# Mutating a minibinder against a Paenibacillus CheW-like protein

The target is a CheW-like domain-containing protein from Paenibacillus.

Target sequence: MSILLQEQYIEIVLGKAYYALATQEVDKIIKMQTIFDTPEDNSYLRGFIYLREKAIPVISLRTLFGMTEEVFTPATRIIIHKHHRESIGFIVDQVNKVSVYENIQPVRDKLGTVKGTYFKGTTNRDGVPVGVLNMNEIVAHA

The site combines nonpolar target residues (Leu45, Phe48, Pro57) with polar ones (Ser43, Tyr44, Glu86) and the C-terminal helix around Val139.

The starting minibinder, 66 residues long: MNVFDALPPIGRRILLRHFAIQQKLLDSKDFEKLIKYYGFKDLKDFNRVFKKVLKNNGYTVEELLQ

Computed backbone of the complex, before any changes:
């Protein structure tokens, strides 16, 4: 029975594309809140938010992936990831339901125009391609 | 007090990298506008603080831009 447990993924949306990250890489998911000391557009660093009086850097995944910068909506979320006991936030357009993927194929060099090292692989959910993120690798190069 | 003083280590690294990238991308006029937005008096003030924060956190610009 224990060998049948599969890792769960949280599916997210960036523009018209679908990505996912392992639930174990997610500390929490929060609604948009005021981002402080936000620099000019087109920077993947959107600024900082305060959670329990700690300043947490907030990264736009759209911008990091070379997409047009997001327009915030009621669906926008910040995914909080812990990296070496420190928190970092990632802005996503929308969070979908948790999924289990049976087959994740590795990415060789790139996924589209995005560095392949940002991905654990790719998969397919009912005919919809999904890019499976490696959040620790993304943080290491942010 | 500068913007780096309020940040934990990961925030300082990311902001240092942000400035390193923007300094390469922007001309000096636009870069000076950016650092003034963050509360630095001028390029001289920014460069002094930036160098100190790099040293105190153990980074070089080359490492940050890799």
């Amino acid at each position: 029975m224990s060998i049948l447990l599969q890792e769960q993924y949280i599916e997210i949306v960036l523009g018209k594309a679908y990505y996912a990250l392992a639930t174990q890489e997610v500390d929490k998911i929060i609604k948009m809140q005021t981002i402080f000391d936000t620099p000019e557009d087109n920077s993947y660093l959107r600024g900082f938010i305060y959670l329990r009086e700690k300043a947490i850097p907030v990264i736009s995944l759209r911008t990091l992936f070379g997409m047009t910068e997001e327009v915030f909506t009621p669906a926008t979320r910040i995914i909080i990831h812990k990296h070496h006991r420190e928190s970092i936030g990632f802005i996503v357009d929308q969070v979908n339901k948790v999924s289990v993927y049976e087959n994740i194929q590795p990415v060789r060099d790139k996924l589209g125009t995005v560095k392949g090292t940002y991905f654990k692989g790719t998969t397919n959910r009912d005919g919809v391609p999904v890019g499976v993120l490696n959040m620790n690798e993304i943080v290491a190069h942010a | 007090m500068n913007v780096f003083d309020a940040l934990p280590p990961i925030g300082r690294r990311i902001l240092l990298r942000h400035f390193a990238i923007q300094q390469k991308l922007l001309d000096s006029k636009d870069f000076e506008k950016l650092i003034k937005y963050y509360g630095f008096k001028d390029l001289k003030d920014f460069n002094r603080v930036f160098k100190k924060v790099l040293k105190n956190n153990g980074y070089t610009v080359e490492e940050l831009l890799q």

Binder Leu7, in a loop, rests on target Phe48. In binder helix 1, Pro9 and Ile10 meet target Glu86, and Ile14 covers target Leu45 and Pro57. Arg13, Arg17 and His18 hydrogen-bond to the target's Val139 backbone, Tyr44 and Ser43, respectively. From helix 2, Leu34 and Tyr37 touch target Pro39.

All structures and outcomes here are computed rather than measured, with each mutation judged by its predicted interface. Residues belong to the binder unless marked as the target's.

## Ala6Leu + Pro8Ile + Arg13Asn + Arg17Lys

This mutant ranks worse than the starting design, which remains the running best. It cannot be placed reliably on the target. Asparagine may be too short for Arg13's bond to target Val139, but the other mutations could also contribute.

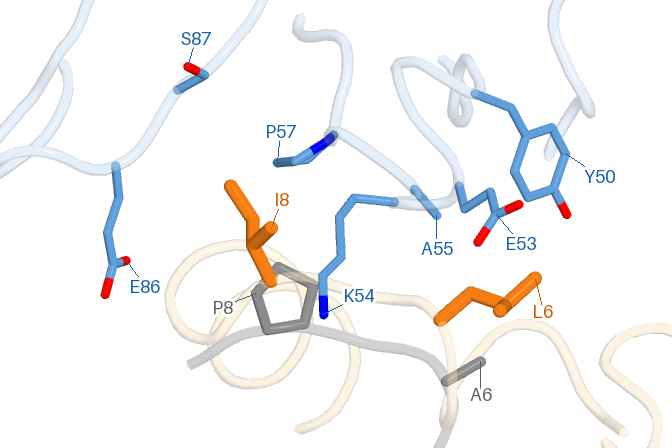
Pro8Ile and Ala6Leu near target Ala55 and Glu86, with old side chains gray, new ones orange and target residues blue. Here and below, any dashes link polar atoms that lie close in one sampled model; a bond that most other predictions lack is treated as absent in the text.

## Gly11Ser

Predicted affinity is higher, and Gly11Ser is carried forward. Glycine in helix 1 only grazes target Phe48 and Pro57, whereas serine sits against that proline and hydrogen-bonds to target Glu86 through both backbone and side chain. Ile10 also gains target His83 and His84, and Pro8 replaces Pro9 against target Glu86. A small hydroxyl-bearing side chain seems to fill a gap while satisfying a polar neighbor.

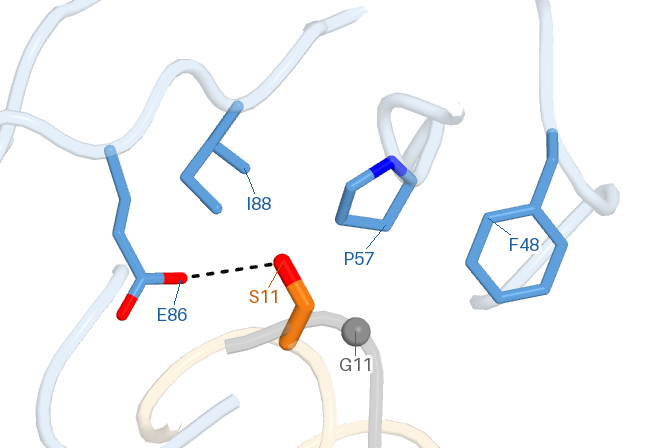
Gly11Ser among target Phe48, Pro57, Glu86 and Ile88.

## Ala6Lys + Pro9Ala + Arg17Lys + Asp30Lys

The combination outperforms the running best in silico and replaces it. In helix 2, Asp30 has no lasting partner, but Lys30 forms a salt bridge with target Glu40. Ala9 adds a backbone hydrogen bond to target Glu86. Lys17 keeps arginine's bond to the target His141 backbone, loses target Tyr44 and touches target Ala142, while Lys6 stays free. Arg13 and Tyr37 gain bonds to the backbones of target Ala142 and Phe36, respectively. The new charge pair plausibly helps, though its share is not isolated.

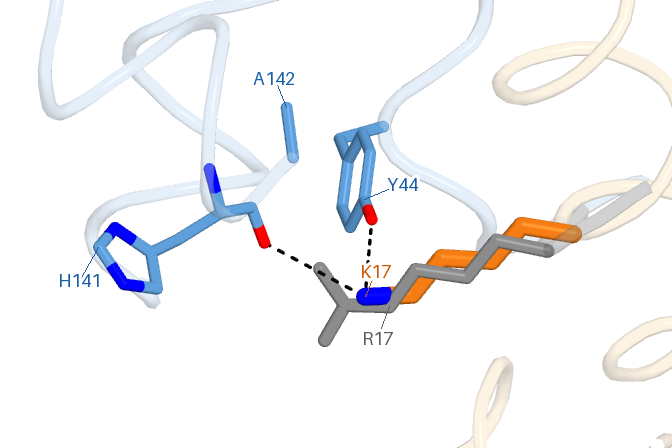
Arg17Lys beside target Tyr44, His141 and Ala142.

## Pro8Ser + Ile10Thr + Lys17Arg + Lys30Asp

This set ranks far worse, with no dependable pose. Restoring Asp30 removes the positive partner of target Glu40, and threonine offers less nonpolar surface than Ile10 to target His83 and His84. Either could matter.

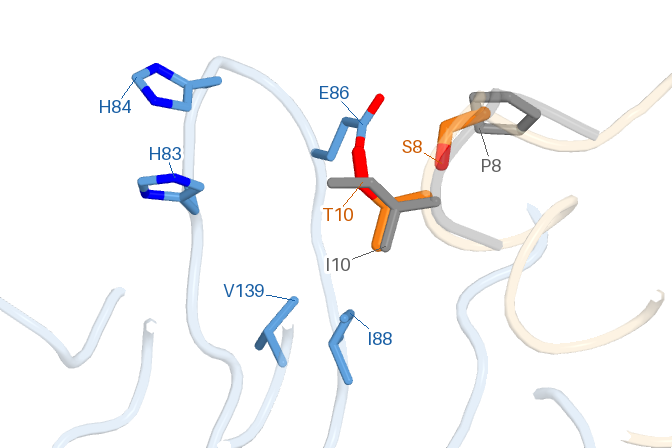
Ile10Thr and Pro8Ser near target His83, His84 and Glu86.

## Ile10Lys + Leu15Phe + Leu34Ile + Tyr38Arg

Predicted affinity is much lower, and the binder sits differently. Position 10 leaves target His83, His84 and Glu86, position 15 moves from target Phe48 to Pro57 and Glu86, and position 34 loses target Thr38. Arg38 pairs with target Glu86 in place of tyrosine's contacts with target Asp37 and Phe48. A new salt bridge apparently cannot make up for the lost arrangement.

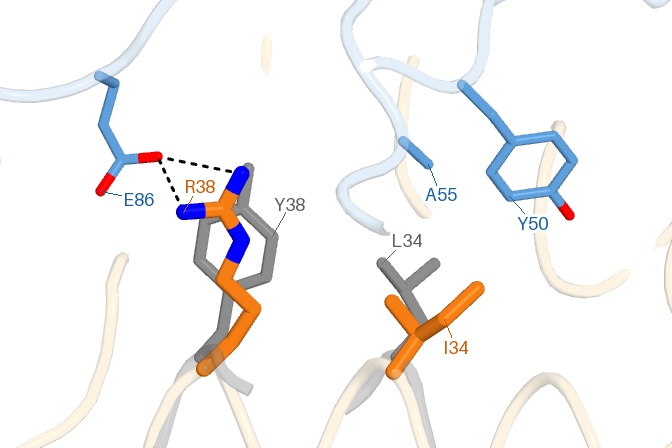
Tyr38Arg and Leu34Ile near target Tyr50, Ala55 and Glu86, with the old binder laid onto the new pose.

## Ala9Gly + Arg13Lys + Ile14Tyr + Leu34Phe

The mutant underperforms badly in silico, and its placement is uncertain. Tyrosine may be too bulky where Ile14 meets target Leu45 and Pro57, and lysine may not reproduce Arg13's bonds to the target backbone.

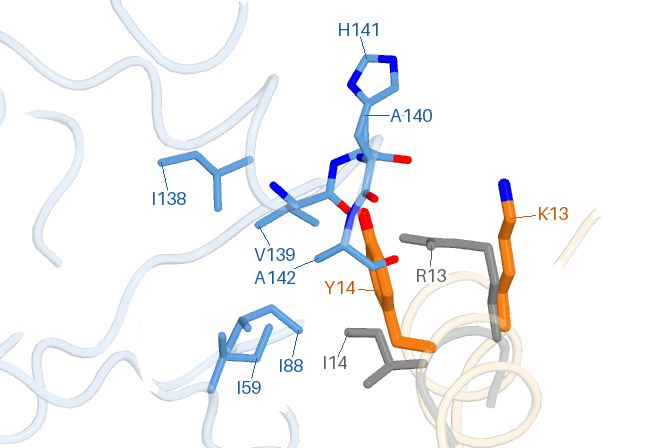
Ile14Tyr and Arg13Lys laid onto the earlier pose, near target Ile59, Ile88 and Val139.

## Pro8Glu + Lys17Arg + Lys30Arg + Tyr37His

Binding is predicted to be much weaker. Glu8 gains a salt bridge with target Lys54 but puts negative charge beside target Glu86, which loses its side-chain bond from Ser11. Arg30 lets go of target Glu40, Arg17 only skims the surface, and His37 shifts from target Phe36 to Asp37 and Thr38. Charge repulsion is one of several possible causes.

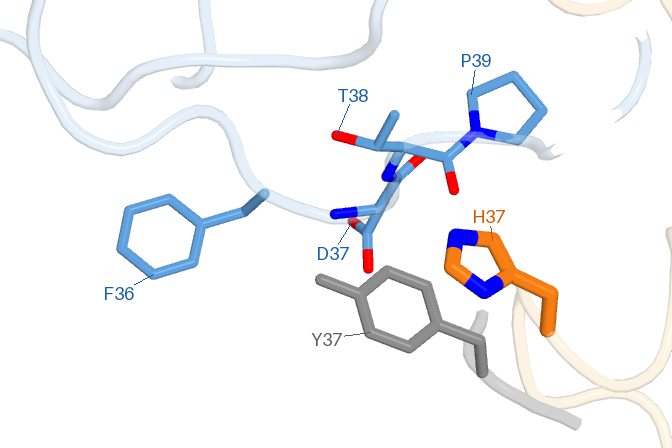
Tyr37His beside target Phe36, Asp37, Thr38 and Pro39.

## Leu7Lys + Ile10Ala + Leu34Tyr + Tyr38Leu

Together these rank far worse and yield no trustworthy complex. Leu7 and Tyr38 both contact target Phe48 in the running best, so charging one and shrinking the other probably erodes hydrophobic packing, as may trimming Ile10.

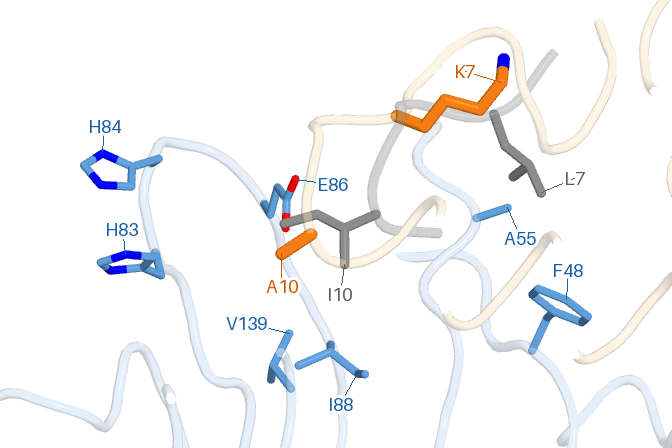
Ile10Ala and Leu7Lys near target Phe48, His83 and Glu86.

## Leu7Tyr + Ile14Glu + Leu34Tyr + Tyr38Glu

Predicted affinity falls sharply, and the pose is unresolved. In the old arrangement, Glu14 would bury a charge against target Leu45 and Pro57, and Glu38 would face the like charge of target Asp37. Both are likely costly.

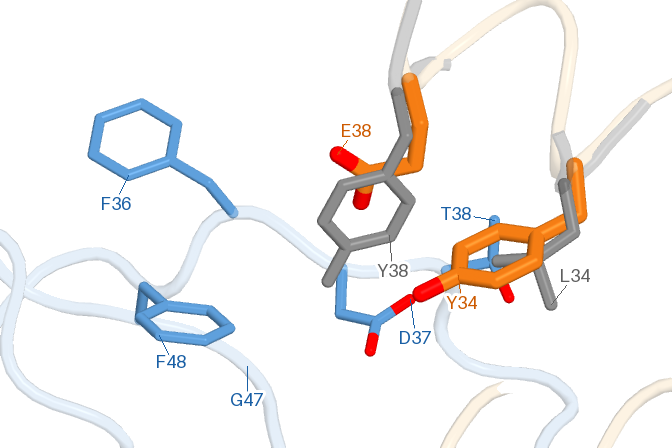
Tyr38Glu and Leu34Tyr laid onto the earlier pose, near target Asp37, Thr38 and Phe48.

## Ser11Gln

This single mutation ranks far worse, leaving no reliable docking. Glutamine can hydrogen-bond too, so size is the likelier problem: the space between target Pro57 and Glu86 seems to reward slightly more than glycine, but not a long side chain.

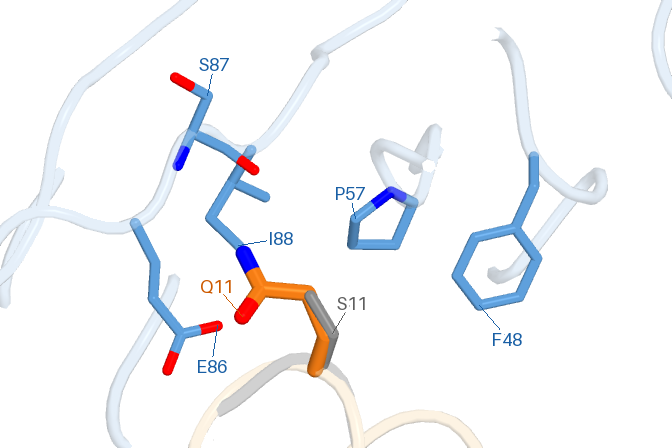
Ser11Gln laid onto the earlier pose, among target Phe48, Pro57 and Glu86.

## Ile10Thr + Arg13Thr + His18Met + Leu34Asn

The mutant is predicted to bind much more weakly, and its contacts cannot be read with confidence. Methionine is unlikely to replace His18's hydrogen bonds to target Asp37 and Ser43, and Thr13 probably falls short of the target's C-terminus.

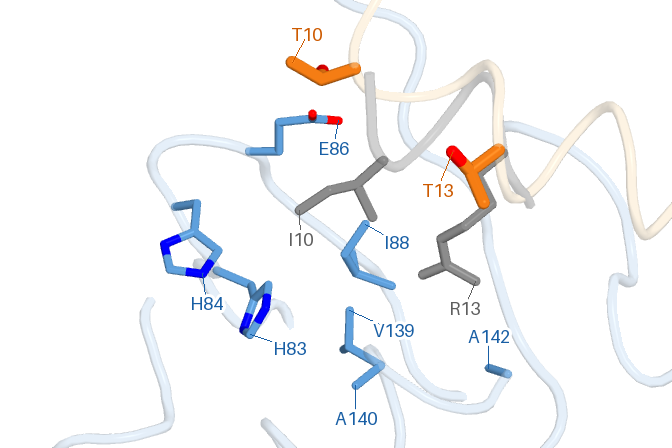
Ile10Thr and Arg13Thr laid onto the earlier pose, near target His83, Val139 and Ala142.

## Tyr37His

On its own, this helix 2 mutation underperforms by a wide margin in silico. Tyrosine lies against target Phe36 and bonds to its backbone, while histidine touches and bonds to target Asp37 instead. Tyrosine's larger ring and longer reach may suit this loop better.

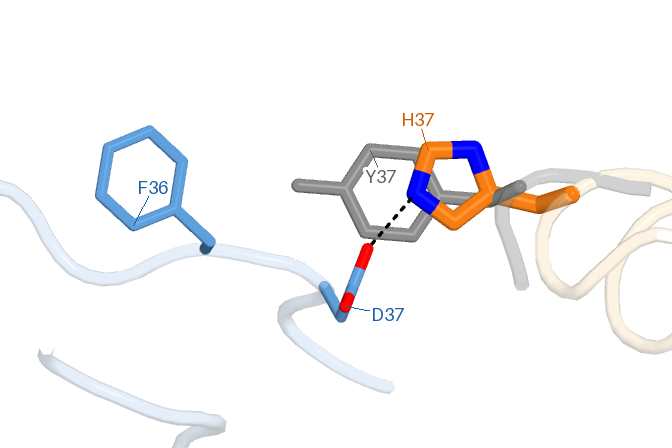
Tyr37His beside target Phe36 and Asp37.

## Pro8Arg + Ile10Asn + Leu15Ile + His18Phe

The ranking is far worse, and no clear binding mode emerges. Phenylalanine lacks His18's hydrogen-bonding nitrogens, and asparagine gives up Ile10's nonpolar bulk against target His83 and His84, though neither can be blamed alone.

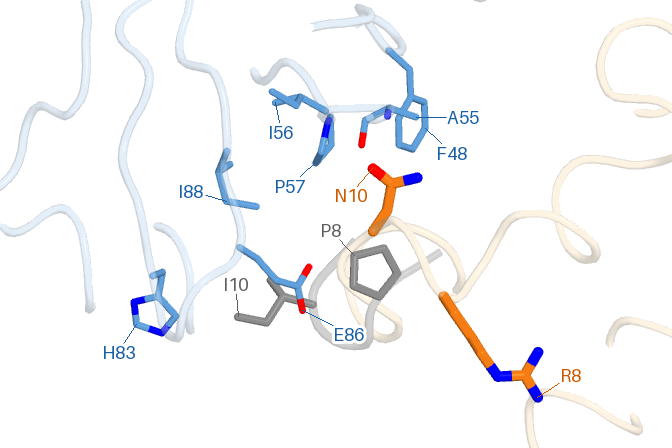
Ile10Asn and Pro8Arg laid onto the earlier pose, near target Ala55, His83 and Glu86.

## Lys24Gln + Leu25Lys

Predicted affinity is far lower, with no settled pose. Neither original helix 1 residue touches the target consistently, so the contacts do not explain this result.

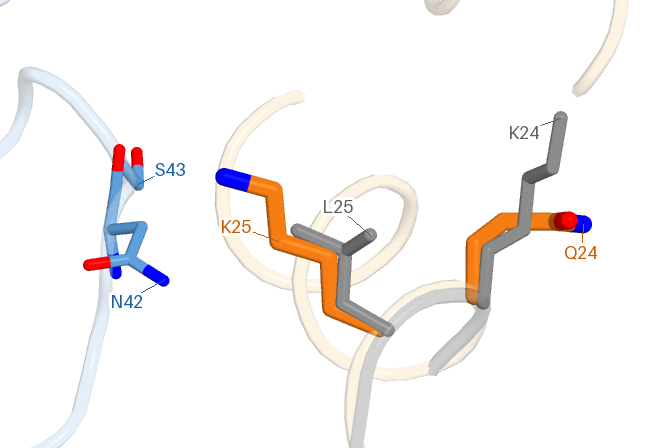
Leu25Lys and Lys24Gln laid onto the earlier pose, near target Asn42 and Ser43.

## Ile10Lys + Ser11Leu + Arg13Val + Leu34Asn

This combination ranks far worse and cannot be positioned with confidence. Leucine removes Ser11's hydroxyl and probably crowds target Pro57, while valine's side chain cannot make Arg13's hydrogen bonds.

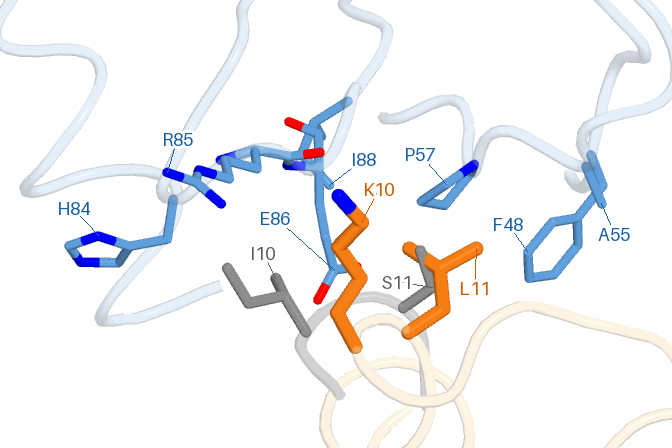
Ile10Lys and Ser11Leu laid onto the earlier pose, near target Pro57, His84 and Glu86.

## Pro8Gly + Ala9Pro

The pair is predicted to bind more tightly and becomes the running best. Both positions now only brush target Glu86, giving up packing and a backbone bond. Farther along helix 1, Gln22 gains a hydrogen bond to target Asn42, and Leu25 settles against it. A flexible glycine before a helix-starting proline may let the helix seat better, but the mutations are not tested separately.

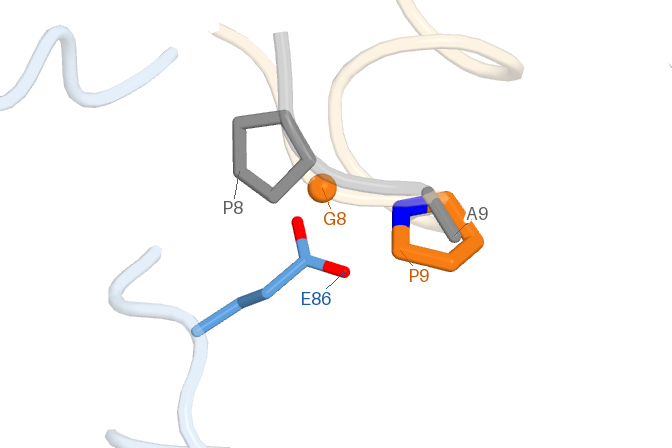
Pro8Gly and Ala9Pro beside target Glu86.

## Ile10Thr + Lys17Arg + Ile21Lys + Leu34Phe

In silico, this mutant greatly underperforms the new running best. Thr10 adds a hydrogen bond to target Glu86 but loses target His84. Arg17 bonds to the target's C-terminal backbone, Lys21 takes over target Tyr44, and Phe34 moves from target Asp37 to Pro39. Meanwhile Ile14 leaves target Pro57, and His18 and Gln22 lose their bonds to target Asp37 and Asn42. The added polar contacts apparently do not repay these losses.

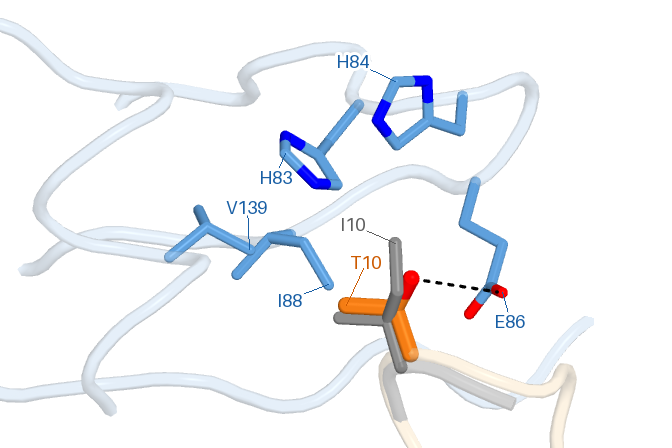
Ile10Thr among target His83, His84, Glu86 and Ile88.

## Lys17Arg + Asp27Ser

The ranking is essentially unchanged, so the running best stays. Arginine keeps lysine's bond to target Tyr44, and loop position 27 has no regular partner either way. Small contact gains and losses elsewhere may cancel, and position 17 seems to accept either basic residue.

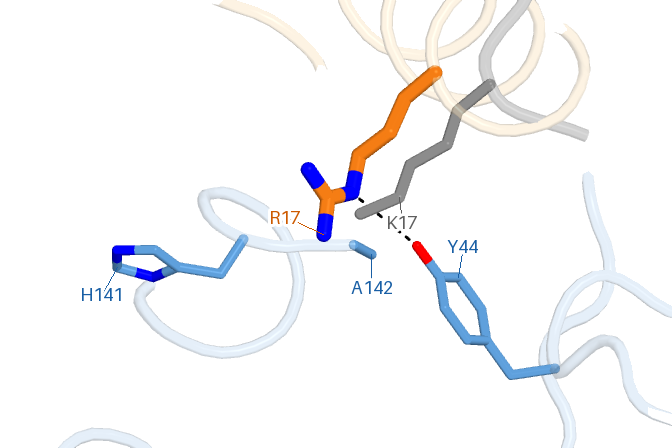
Lys17Arg beside target Tyr44, His141 and Ala142.

## Arg13Thr

Much weaker binding is predicted. Arginine bonds to the backbone of target Val139 and Ala142, whereas threonine holds no stable contact, and bonds to target Tyr44, Asp37 and Asn42 also disappear. Helix ends expose carbonyl oxygens, which likely favors a long, positive hydrogen-bond donor here.

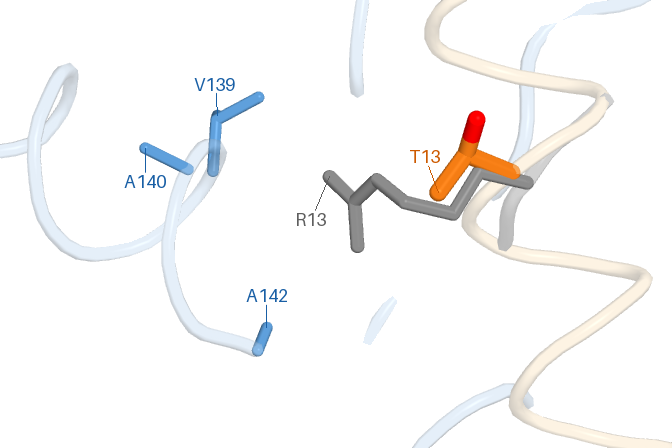
Arg13Thr near target Val139, Ala140 and Ala142.

## The final design

The overall best ranks far better than the start and has a confidently predicted interface. It carries Ala6Lys + Pro8Gly + Gly11Ser + Arg17Lys + Asp30Lys, with position 9 back at proline.

Final sequence: MNVFDKLGPISRRILLKHFAIQQKLLDSKKFEKLIKYYGFKDLKDFNRVFKKVLKNNGYTVEELLQ

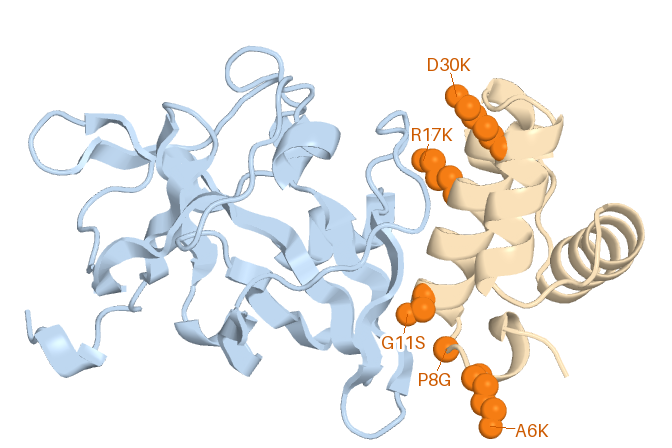
The final complex, with target pale blue, binder pale orange and side chains that differ from the start as orange spheres.

## What this target wants from a binder

Single mutations give the clearest evidence. The predictions favor a small serine at 11 between target Pro57 and Glu86, arginine at 13 reaching the target's C-terminal backbone, and tyrosine over histidine at 37 beside target Phe36 and Asp37.

Combined mutants and modelled contacts suggest keeping nonpolar Leu7, Ile10, Ile14 and Leu15 over target Leu45, Phe48, Pro57, His83 and His84. They also favor His18 and Tyr38 as hydrogen-bond partners for target Asp37, with Leu34 alongside, as well as Lys30 facing target Glu40 and a basic residue at 17. Gly8 and Pro9 are favored together, accompanied by Gln22 and Leu25 meeting target Asn42.

The predictions disfavor large residues at 11 and short ones at 13. Less certainly, they disfavor polar or charged replacements in the nonpolar patch and acidic side chains near target Asp37 or Glu86.